The target was a YhcH/YjgK/YiaL family protein from Cohaesibacter celericrescens.

Target sequence: MIYGRLENVAAEAATLPENILEGLKFLERTDLAALPEGKVEIDGDRMFALVQDYTTKPKDTVRPEAHKRYIDIQYVALGREQIGIAPLAKVSEIAEDLLEDKDVCFYSNAPEESMILLSTGGYTVFYPWDVHRPGCSADAESVVRKIVVKIAL

Starting minibinder sequence: REEDLSNDDLAELYYLRIQRGAKTPRAVEVARLVMEQYRAARAEGASDAILRLYVAFLRSQVRRNVQ

Co-folded model of the target and the binder:
Amino acid sequence: MIYGRLENVAAEAATLPENILEGLKFLERTDLAALPEGKVEIDGDRMFALVQDYTTKPKDTVRPEAHKRYIDIQYVALGREQIGIAPLAKVSEIAEDLLEDKDVCFYSNAPEESMILLSTGGYTVFYPWDVHRPGCSADAESVVRKIVVKIAL
Amino acid sequence: REEDLSNDDLAELYYLRIQRGAKTPRAVEVARLVMEQYRAARAEGASDAILRLYVAFLRSQVRRNVQ
Repeated sequence: MIYGRLENVAAEAATLPENILEGLKFLERTDLAALPEGKVEIDGDRMFALVQDYTTKPKDTVRPEAHKRYIDIQYVALGREQIGIAPLAKVSEIAEDLLEDKDVCFYSNAPEESMILLSTGGYTVFYPWDVHRPGCSADAESVVRKIVVKIAL
Repeated sequence: REEDLSNDDLAELYYLRIQRGAKTPRAVEVARLVMEQYRAARAEGASDAILRLYVAFLRSQVRRNVQ
């Protein structure tokens, strides 16, 4: 997994994979307030974005999840949330397997979970081995616009 | 006419639409939370880009919750 802030991308570009850097450049150059909720095509099925408007929830109401076919860049355009992160190799119980239909698997537990605070301007990158619990309230409920850039593997 | 409105005017307009037209107390509660965060951000000197993101969130709430 990668954690960063969008304002530092130019300084960190040499250390970022090219496909991740391409996704972060989309976030930099796009007027994110002009985007409607839903799917935004960037490059067909290879790269697209999901614009998501929601309020955060208590951690215990959010299931840990992972994806198989796409890398996630999860960028907080507005608001703040905590995201849990755990290694897939430590997870032992599948709650719901939707990998074939929706490219998501939900888990019943997240052993060795760490909580990361994302505020406006912050992003995380999740690979298929990064189990994550997104959209958790930190100290208070927050409104969030999140842009999820999906990058095909 | 909406295209001529400031961020403040758009935020207030969308907030009013939600207060009048939303069918659930939760939708009104979320809109109130957005307005609190908007006003705080403006008071702290948030950029036009940030304020437009709050307006976009309110627009999404109107679309989702108002008949």

All structures and outcomes here were computed, so each verdict reflects a predicted interface score and not a measured affinity.

The first mutant changed R to F at position 26, in the binder's second helix, and its predicted affinity was lower. R26 had made a hydrogen bond to target T55 and a salt bridge with target E141. Phenylalanine could supply neither and found no lasting partner, which probably explained the loss. The starting sequence remained the best design so far.

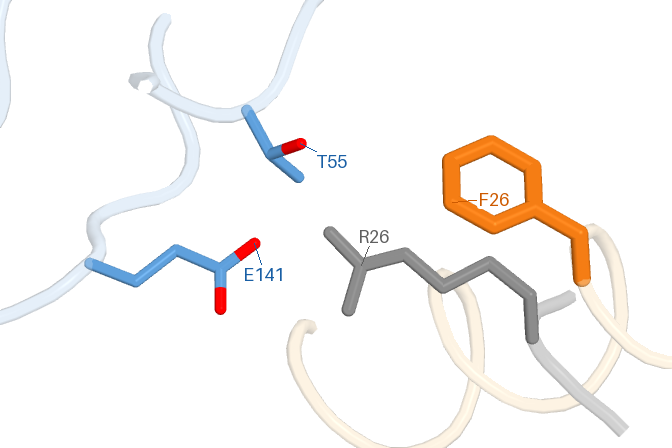
R to F at position 26, with the old side chain gray, the new one orange and target T55 and E141 blue. Only one of the repeated predictions is pictured each time, with dashes for its possible hydrogen bonds; a bond that most other predictions lack is treated as absent in the text.

A to R at position 56, in the third helix, was predicted to weaken binding greatly. The arginine kept alanine's contact with target A33 and gained a salt bridge to target D31. However, the binder shifted, its R52 lost both of those partners, and its V30 left target T55. The new charge seemed to displace an existing interaction instead of adding one.

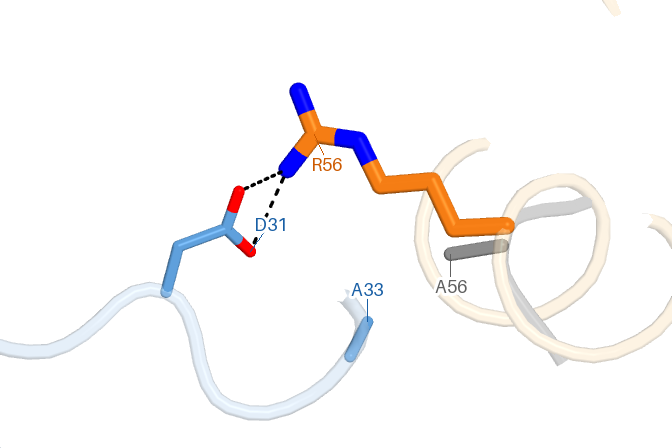
A to R at position 56 near target D31 and A33, with the old binder overlaid on the new pose.

Three changes in the third helix, R to M at position 52, S to A at position 60 and R to M at position 63, gave much weaker predicted binding. They removed the salt bridge to target D31, the hydrogen bond to target D53 and a faint contact with target P36, respectively. The binder moved, and its R26 lost its partners too. Stripping out polar anchors was a plausible cause, though no single change could be blamed.

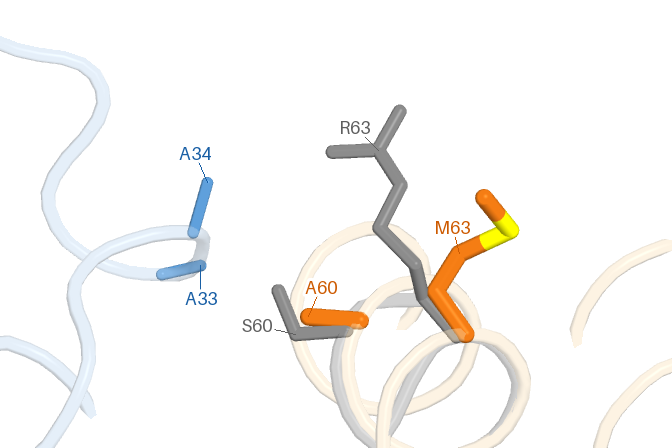
S to A at position 60 and R to M at position 63, with target A33 and A34 and the old binder overlaid on the new pose.

With L to M at position 53, predicted affinity was higher. Both side chains lay against target L32, A33, A77 and L78, a nonpolar patch spanning a helix and a strand. The contacts alone did not explain the gain, although flexible methionine may have fitted the patch more closely. This mutant became the best design so far.

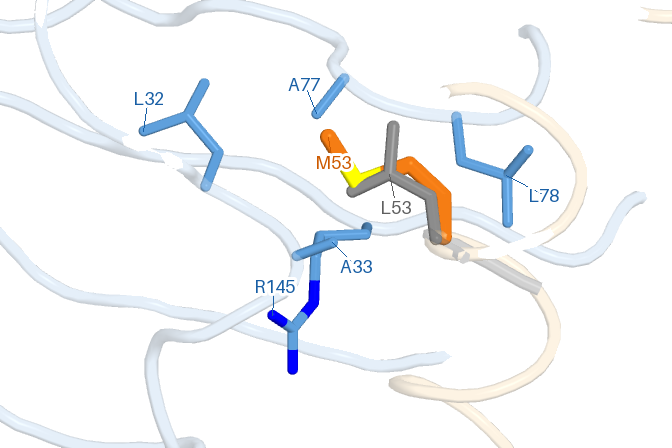
L to M at position 53, with target L32, A33, A77, L78 and R145.

The next mutant combined V to I at position 30 with R to K at positions 63 and 64, and it was inferior by the score. Binder I30 still rested on target T55, while K63 had no stable partner. K64 preserved the salt bridge to target E37 but lacked arginine's hydrogen bond to the backbone of target D53, and binder S60 lost packing nearby. The individual effects could not be separated, and all three changes were dropped.

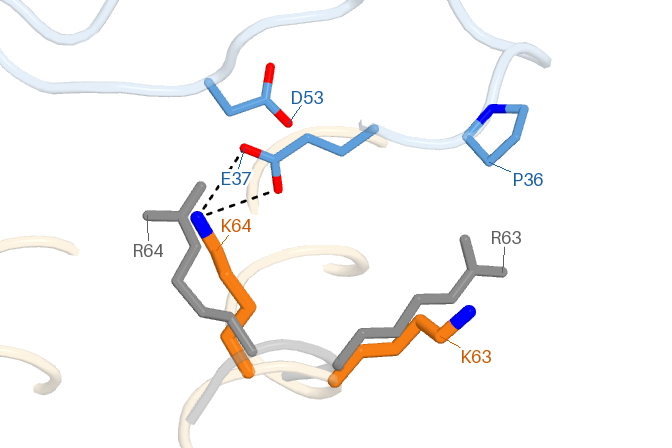
R to K at positions 63 and 64, with target P36, E37 and D53.

Pairing V to I at position 30 with V to A at position 34 was predicted to strengthen binding. These second-helix positions kept their respective contacts with target T55 and V143. Around them, binder L33 reached target S142, binder Y54 reached target V143, and binder Q37 traded packing against V143 for a hydrogen bond to its backbone. The smaller alanine may have let the helix settle closer, but neither change was tested alone. Both were carried into the best design so far.

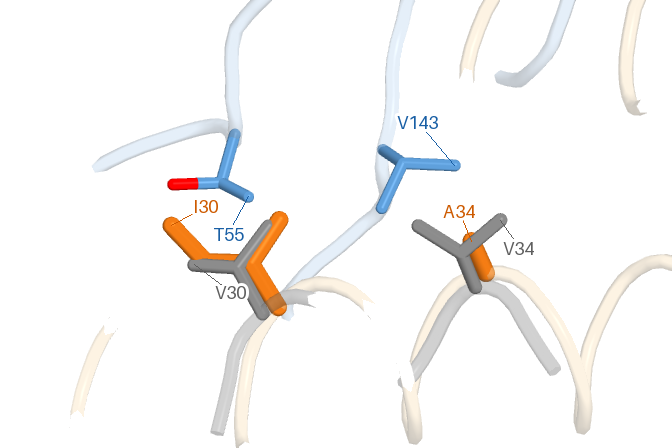
V to I at position 30 and V to A at position 34, with target T55 and V143.

S to R at position 60 was predicted to be harmless, with no clear benefit. Serine had touched target E37 and hydrogen-bonded to target D53, whereas arginine formed a salt bridge with D53 and a hydrogen bond to the backbone of target A33. It also approached the positive target R145, and binder R52 lost its salt bridge. Gains and costs apparently cancelled, and serine stayed.

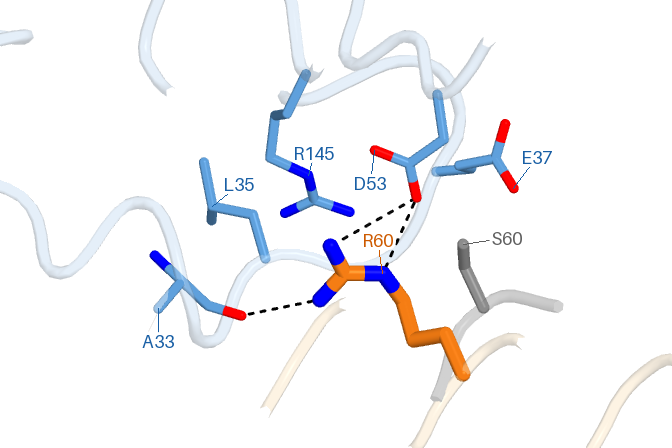
S to R at position 60, with target A33, E37, D53 and R145.

Predicted binding was weaker after Q to L at position 37 and M to F at position 53. Phenylalanine met the same target residues as methionine. Leucine lay against target V143 but could not reproduce glutamine's hydrogen bond to its backbone, and binder A34 lost touch with V143. Either the missing bond or the rigid ring could have been responsible.

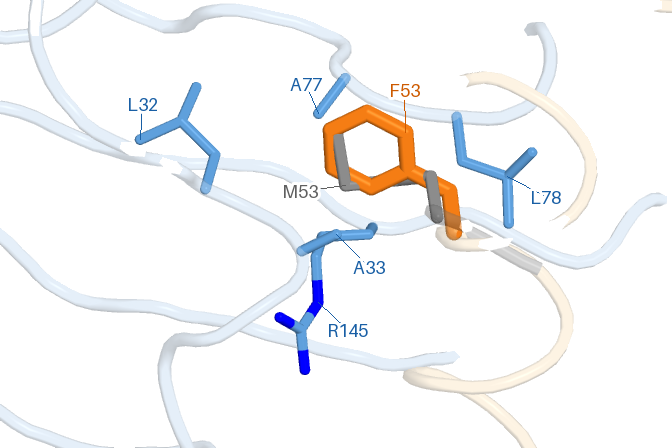
M to F at position 53, with target L32, A33, A77, L78 and R145.

A to Q at position 34 made predicted affinity far lower. Glutamine still touched target V143, but binder L33, R52 and Y54 lost contact with target S142, A33 and V143, respectively. A long polar side chain against that valine probably pushed the surfaces apart, suggesting that this position favored something small and nonpolar.

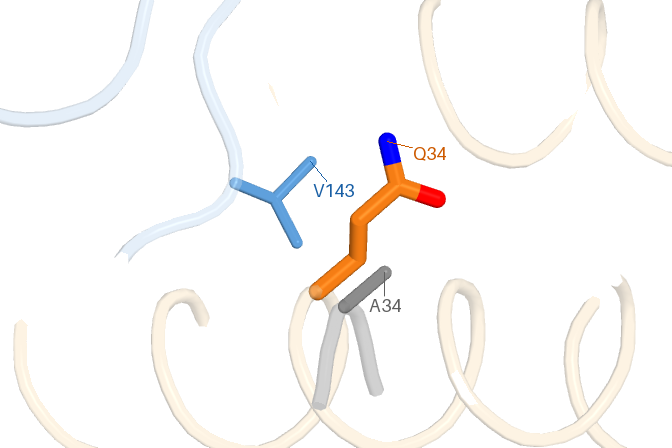
A to Q at position 34, with target V143.

A mutant carrying Q to Y at position 37, Y to L at position 54 and R to Y at position 59 was inferior by the score. Binder Y37 leaned on target G79 and V143 without the backbone hydrogen bond. Binder L54 kept target L78 but no longer reached V143, and Y59 gave up arginine's glancing contact with target A33. The altered fit around V143 may have mattered most.

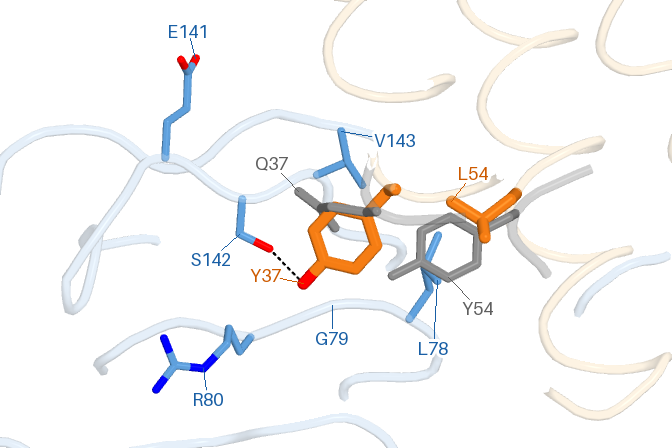
Q to Y at position 37 and Y to L at position 54, with target L78, G79 and V143.

On its own, Q to V at position 37 was predicted to be harmful. The short valine only grazed target V143 and offered no hydrogen bond to its backbone, while binder L33 and A34 lost packing nearby. Leucine, tyrosine and valine had all lost that bond, suggesting that glutamine's reach and amide group suited this edge of the target's strand.

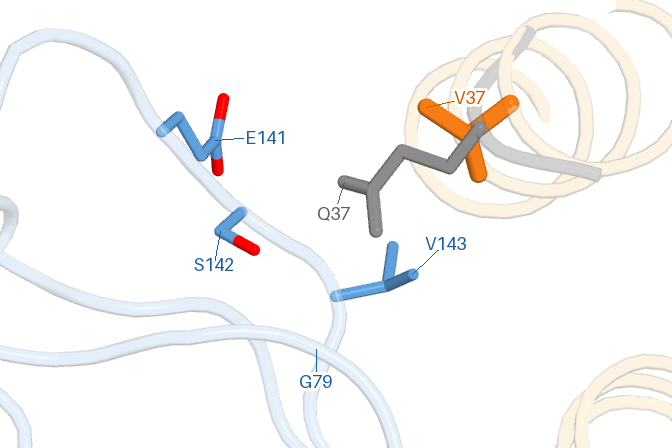
Q to V at position 37, with target S142 and V143.

E to R at position 36 left predicted affinity about the same. Neither side chain on the second helix engaged the target consistently, which was probably why reversing the charge mattered so little. The change was not kept.

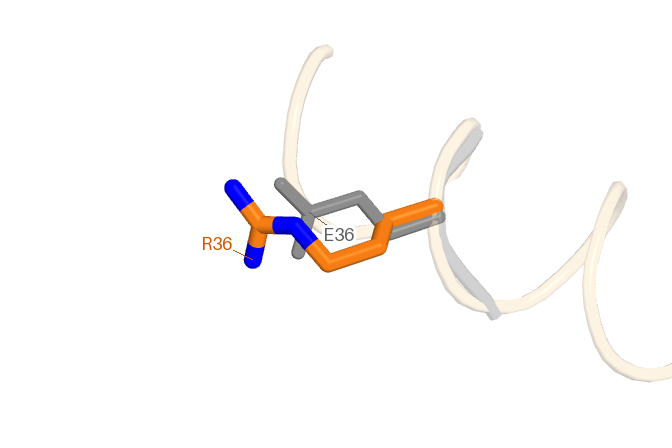
E to R at position 36, with no target residue close enough to draw.

Together, A to I at position 34, R to Q at position 52 and F to H at position 57 were predicted to weaken binding sharply. Binder I34 put more bulk against target V143, and Q52 lacked the salt bridge to target D31. Binder H57 retained much of phenylalanine's packing and hydrogen-bonded to the backbones of target Y54 and V144. Those bonds evidently did not compensate, and binder R26 and I30 also lost their interactions with target T55.

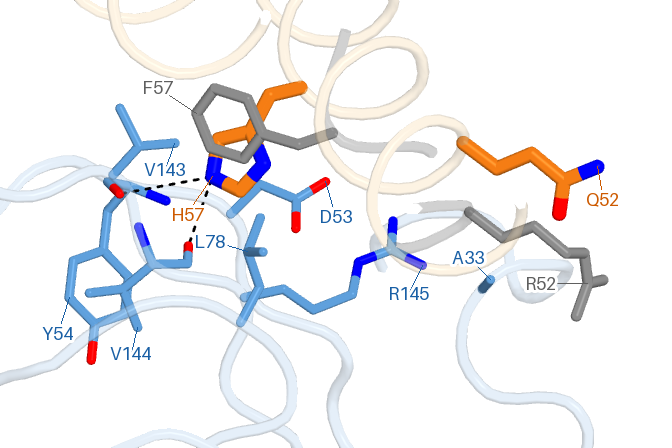
F to H at position 57 and R to Q at position 52, with target A33, D53, Y54, V143 and V144.

The score barely moved with M to I at position 53. Isoleucine covered the same target surface, comprising L32, A33, A77, L78 and R145, so the patch seemed to accept more than one aliphatic shape. The contacts did not reveal why isoleucine matched methionine when leucine had not. Methionine was retained.

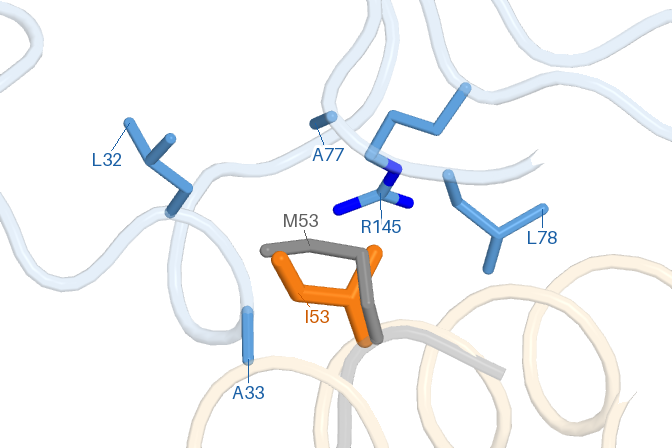
M to I at position 53, with target L32, A33, A77, L78 and R145.

R to Y at position 64 lowered predicted affinity. Tyrosine merely rested against target E37, where arginine had formed a salt bridge, and the hydrogen bond to the backbone of target D53 disappeared. A positive charge appeared to suit this acidic loop residue better than a ring.

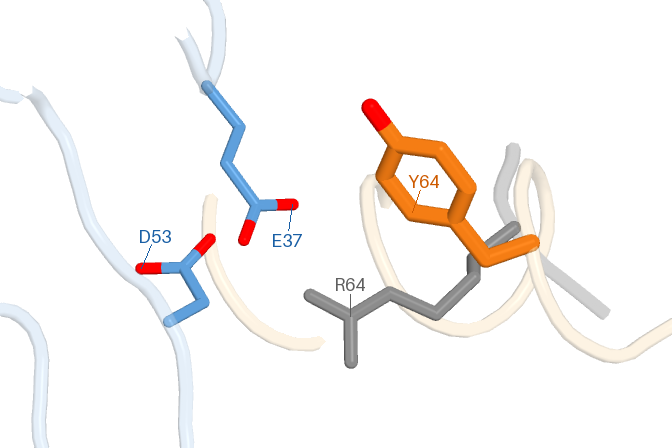
R to Y at position 64, with target E37 and D53.

The combination of L to Y at position 33, M to I at position 53 and Y to I at position 54 was far inferior by the score. Binder Y33 kept target E141 but lost S142 and V143. Binder I53 slipped off target L32, and I54 held target L78 without reaching V143. Since isoleucine at 53 had been tolerated alone, the other changes, or their combination with it, were the likelier cause.

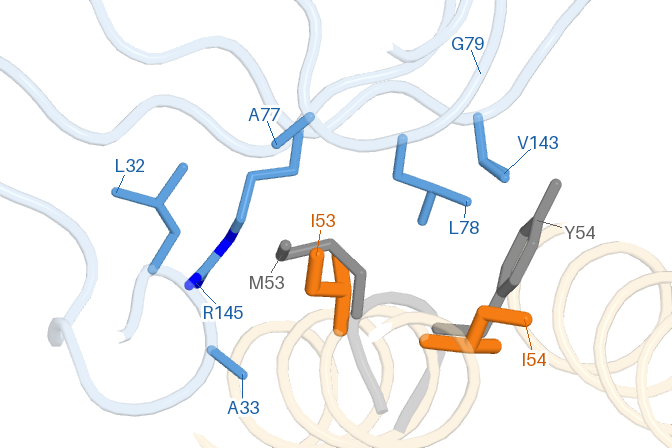
M to I at position 53 and Y to I at position 54, with target L32, A33, L78 and V143.

Predicted binding was stronger with A to M at position 56, S to R at position 60 and R to K at position 64. Binder M56 extended alanine's contact with target A33 to target A34, adding nonpolar surface without the charge that arginine had brought there. Binder R60 again bonded to target D53 and the A33 backbone, and lay against target R145. K64 kept the salt bridge to target E37 but lost the backbone bond. Because R60 alone had made little difference, the gain presumably required at least one of its companions. This mutant became the best design so far.

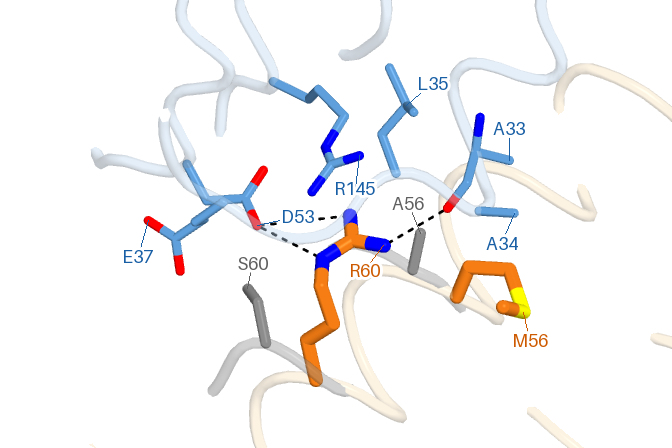
S to R at position 60 and A to M at position 56, with target A33, A34, D53 and R145.

R to Q at position 60 was then predicted to be harmful. Glutamine removed the like-charge pairing and hydrogen-bonded to target R145 and the backbone of target L35. It gave up the salt bridge to target D53 and the bond to the backbone of target A33, which were apparently worth more in this setting.

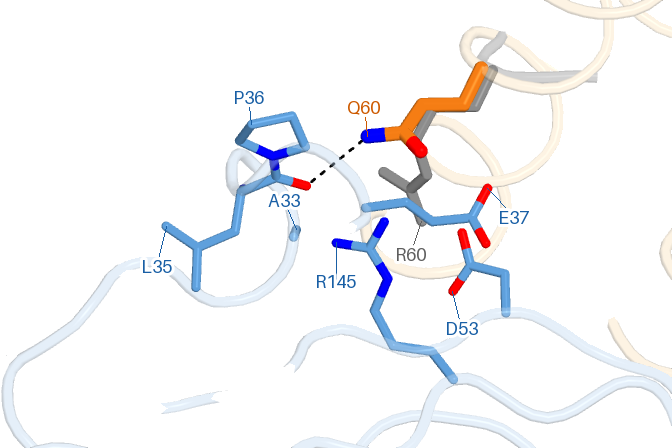
R to Q at position 60, with target A33, L35, D53 and R145.

Predicted affinity was much lower for R to N at position 26, L to F at position 33 and R to K at position 60. Binder F33 added target V143 to its contact with target E141, but N26 engaged neither E141 nor target T55. K60 stayed near the positive target R145 without arginine's compensating bonds. Losing both arginine anchors probably outweighed the added packing.

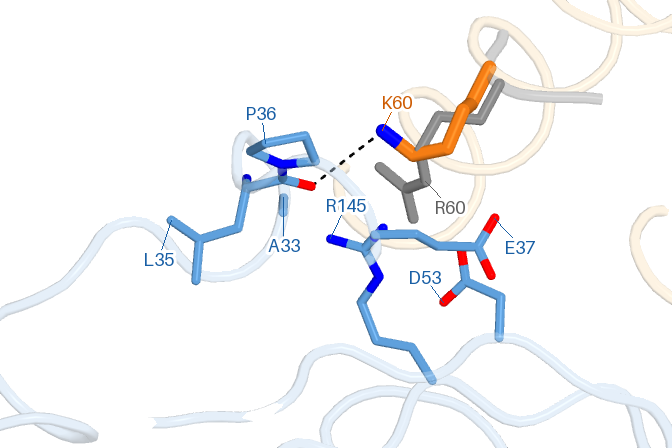
R to K at position 60, with target A33, D53 and R145.

The best design overall carried I30, A34, M53, M56, R60 and K64. It was far superior to the start by the score, and its interface was modelled with confidence.

Final sequence: REEDLSNDDLAELYYLRIQRGAKTPRAVEIARLAMEQYRAARAEGASDAILRMYVMFLRRQVRKNVQ

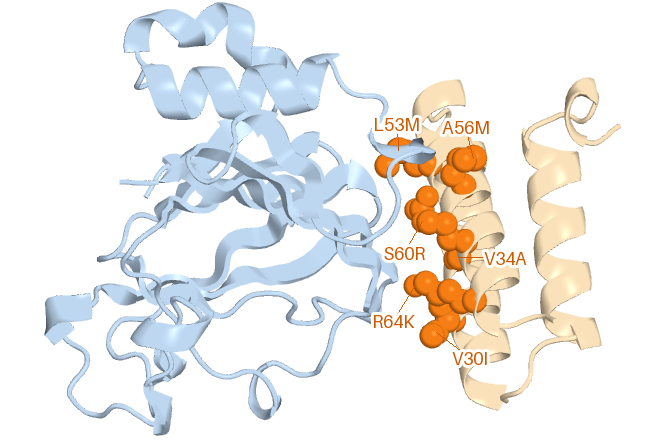
The final complex, with the target pale blue, the binder pale orange and side chains that differ from the start as orange spheres.

For this target, the predictions favored a nonpolar center bordered by positive charges. In the binder's third helix, methionine or isoleucine at 53 suited the target's L32, A33, A77 and L78 patch, supported by M56, Y54 and F57. In the second helix, the favored set was I30 against target T55, L33 against target E141, a small A34 against target V143, and Q37 bonding to the V143 backbone. Around the edge, binder R26, R52, R60 and K64 paired with target E141, D31, D53 and E37, respectively. The predictions argued against larger side chains at 34, arginine at 56, replacing the amide at 37 with a hydrophobic group, and trading those salt bridges for uncharged residues.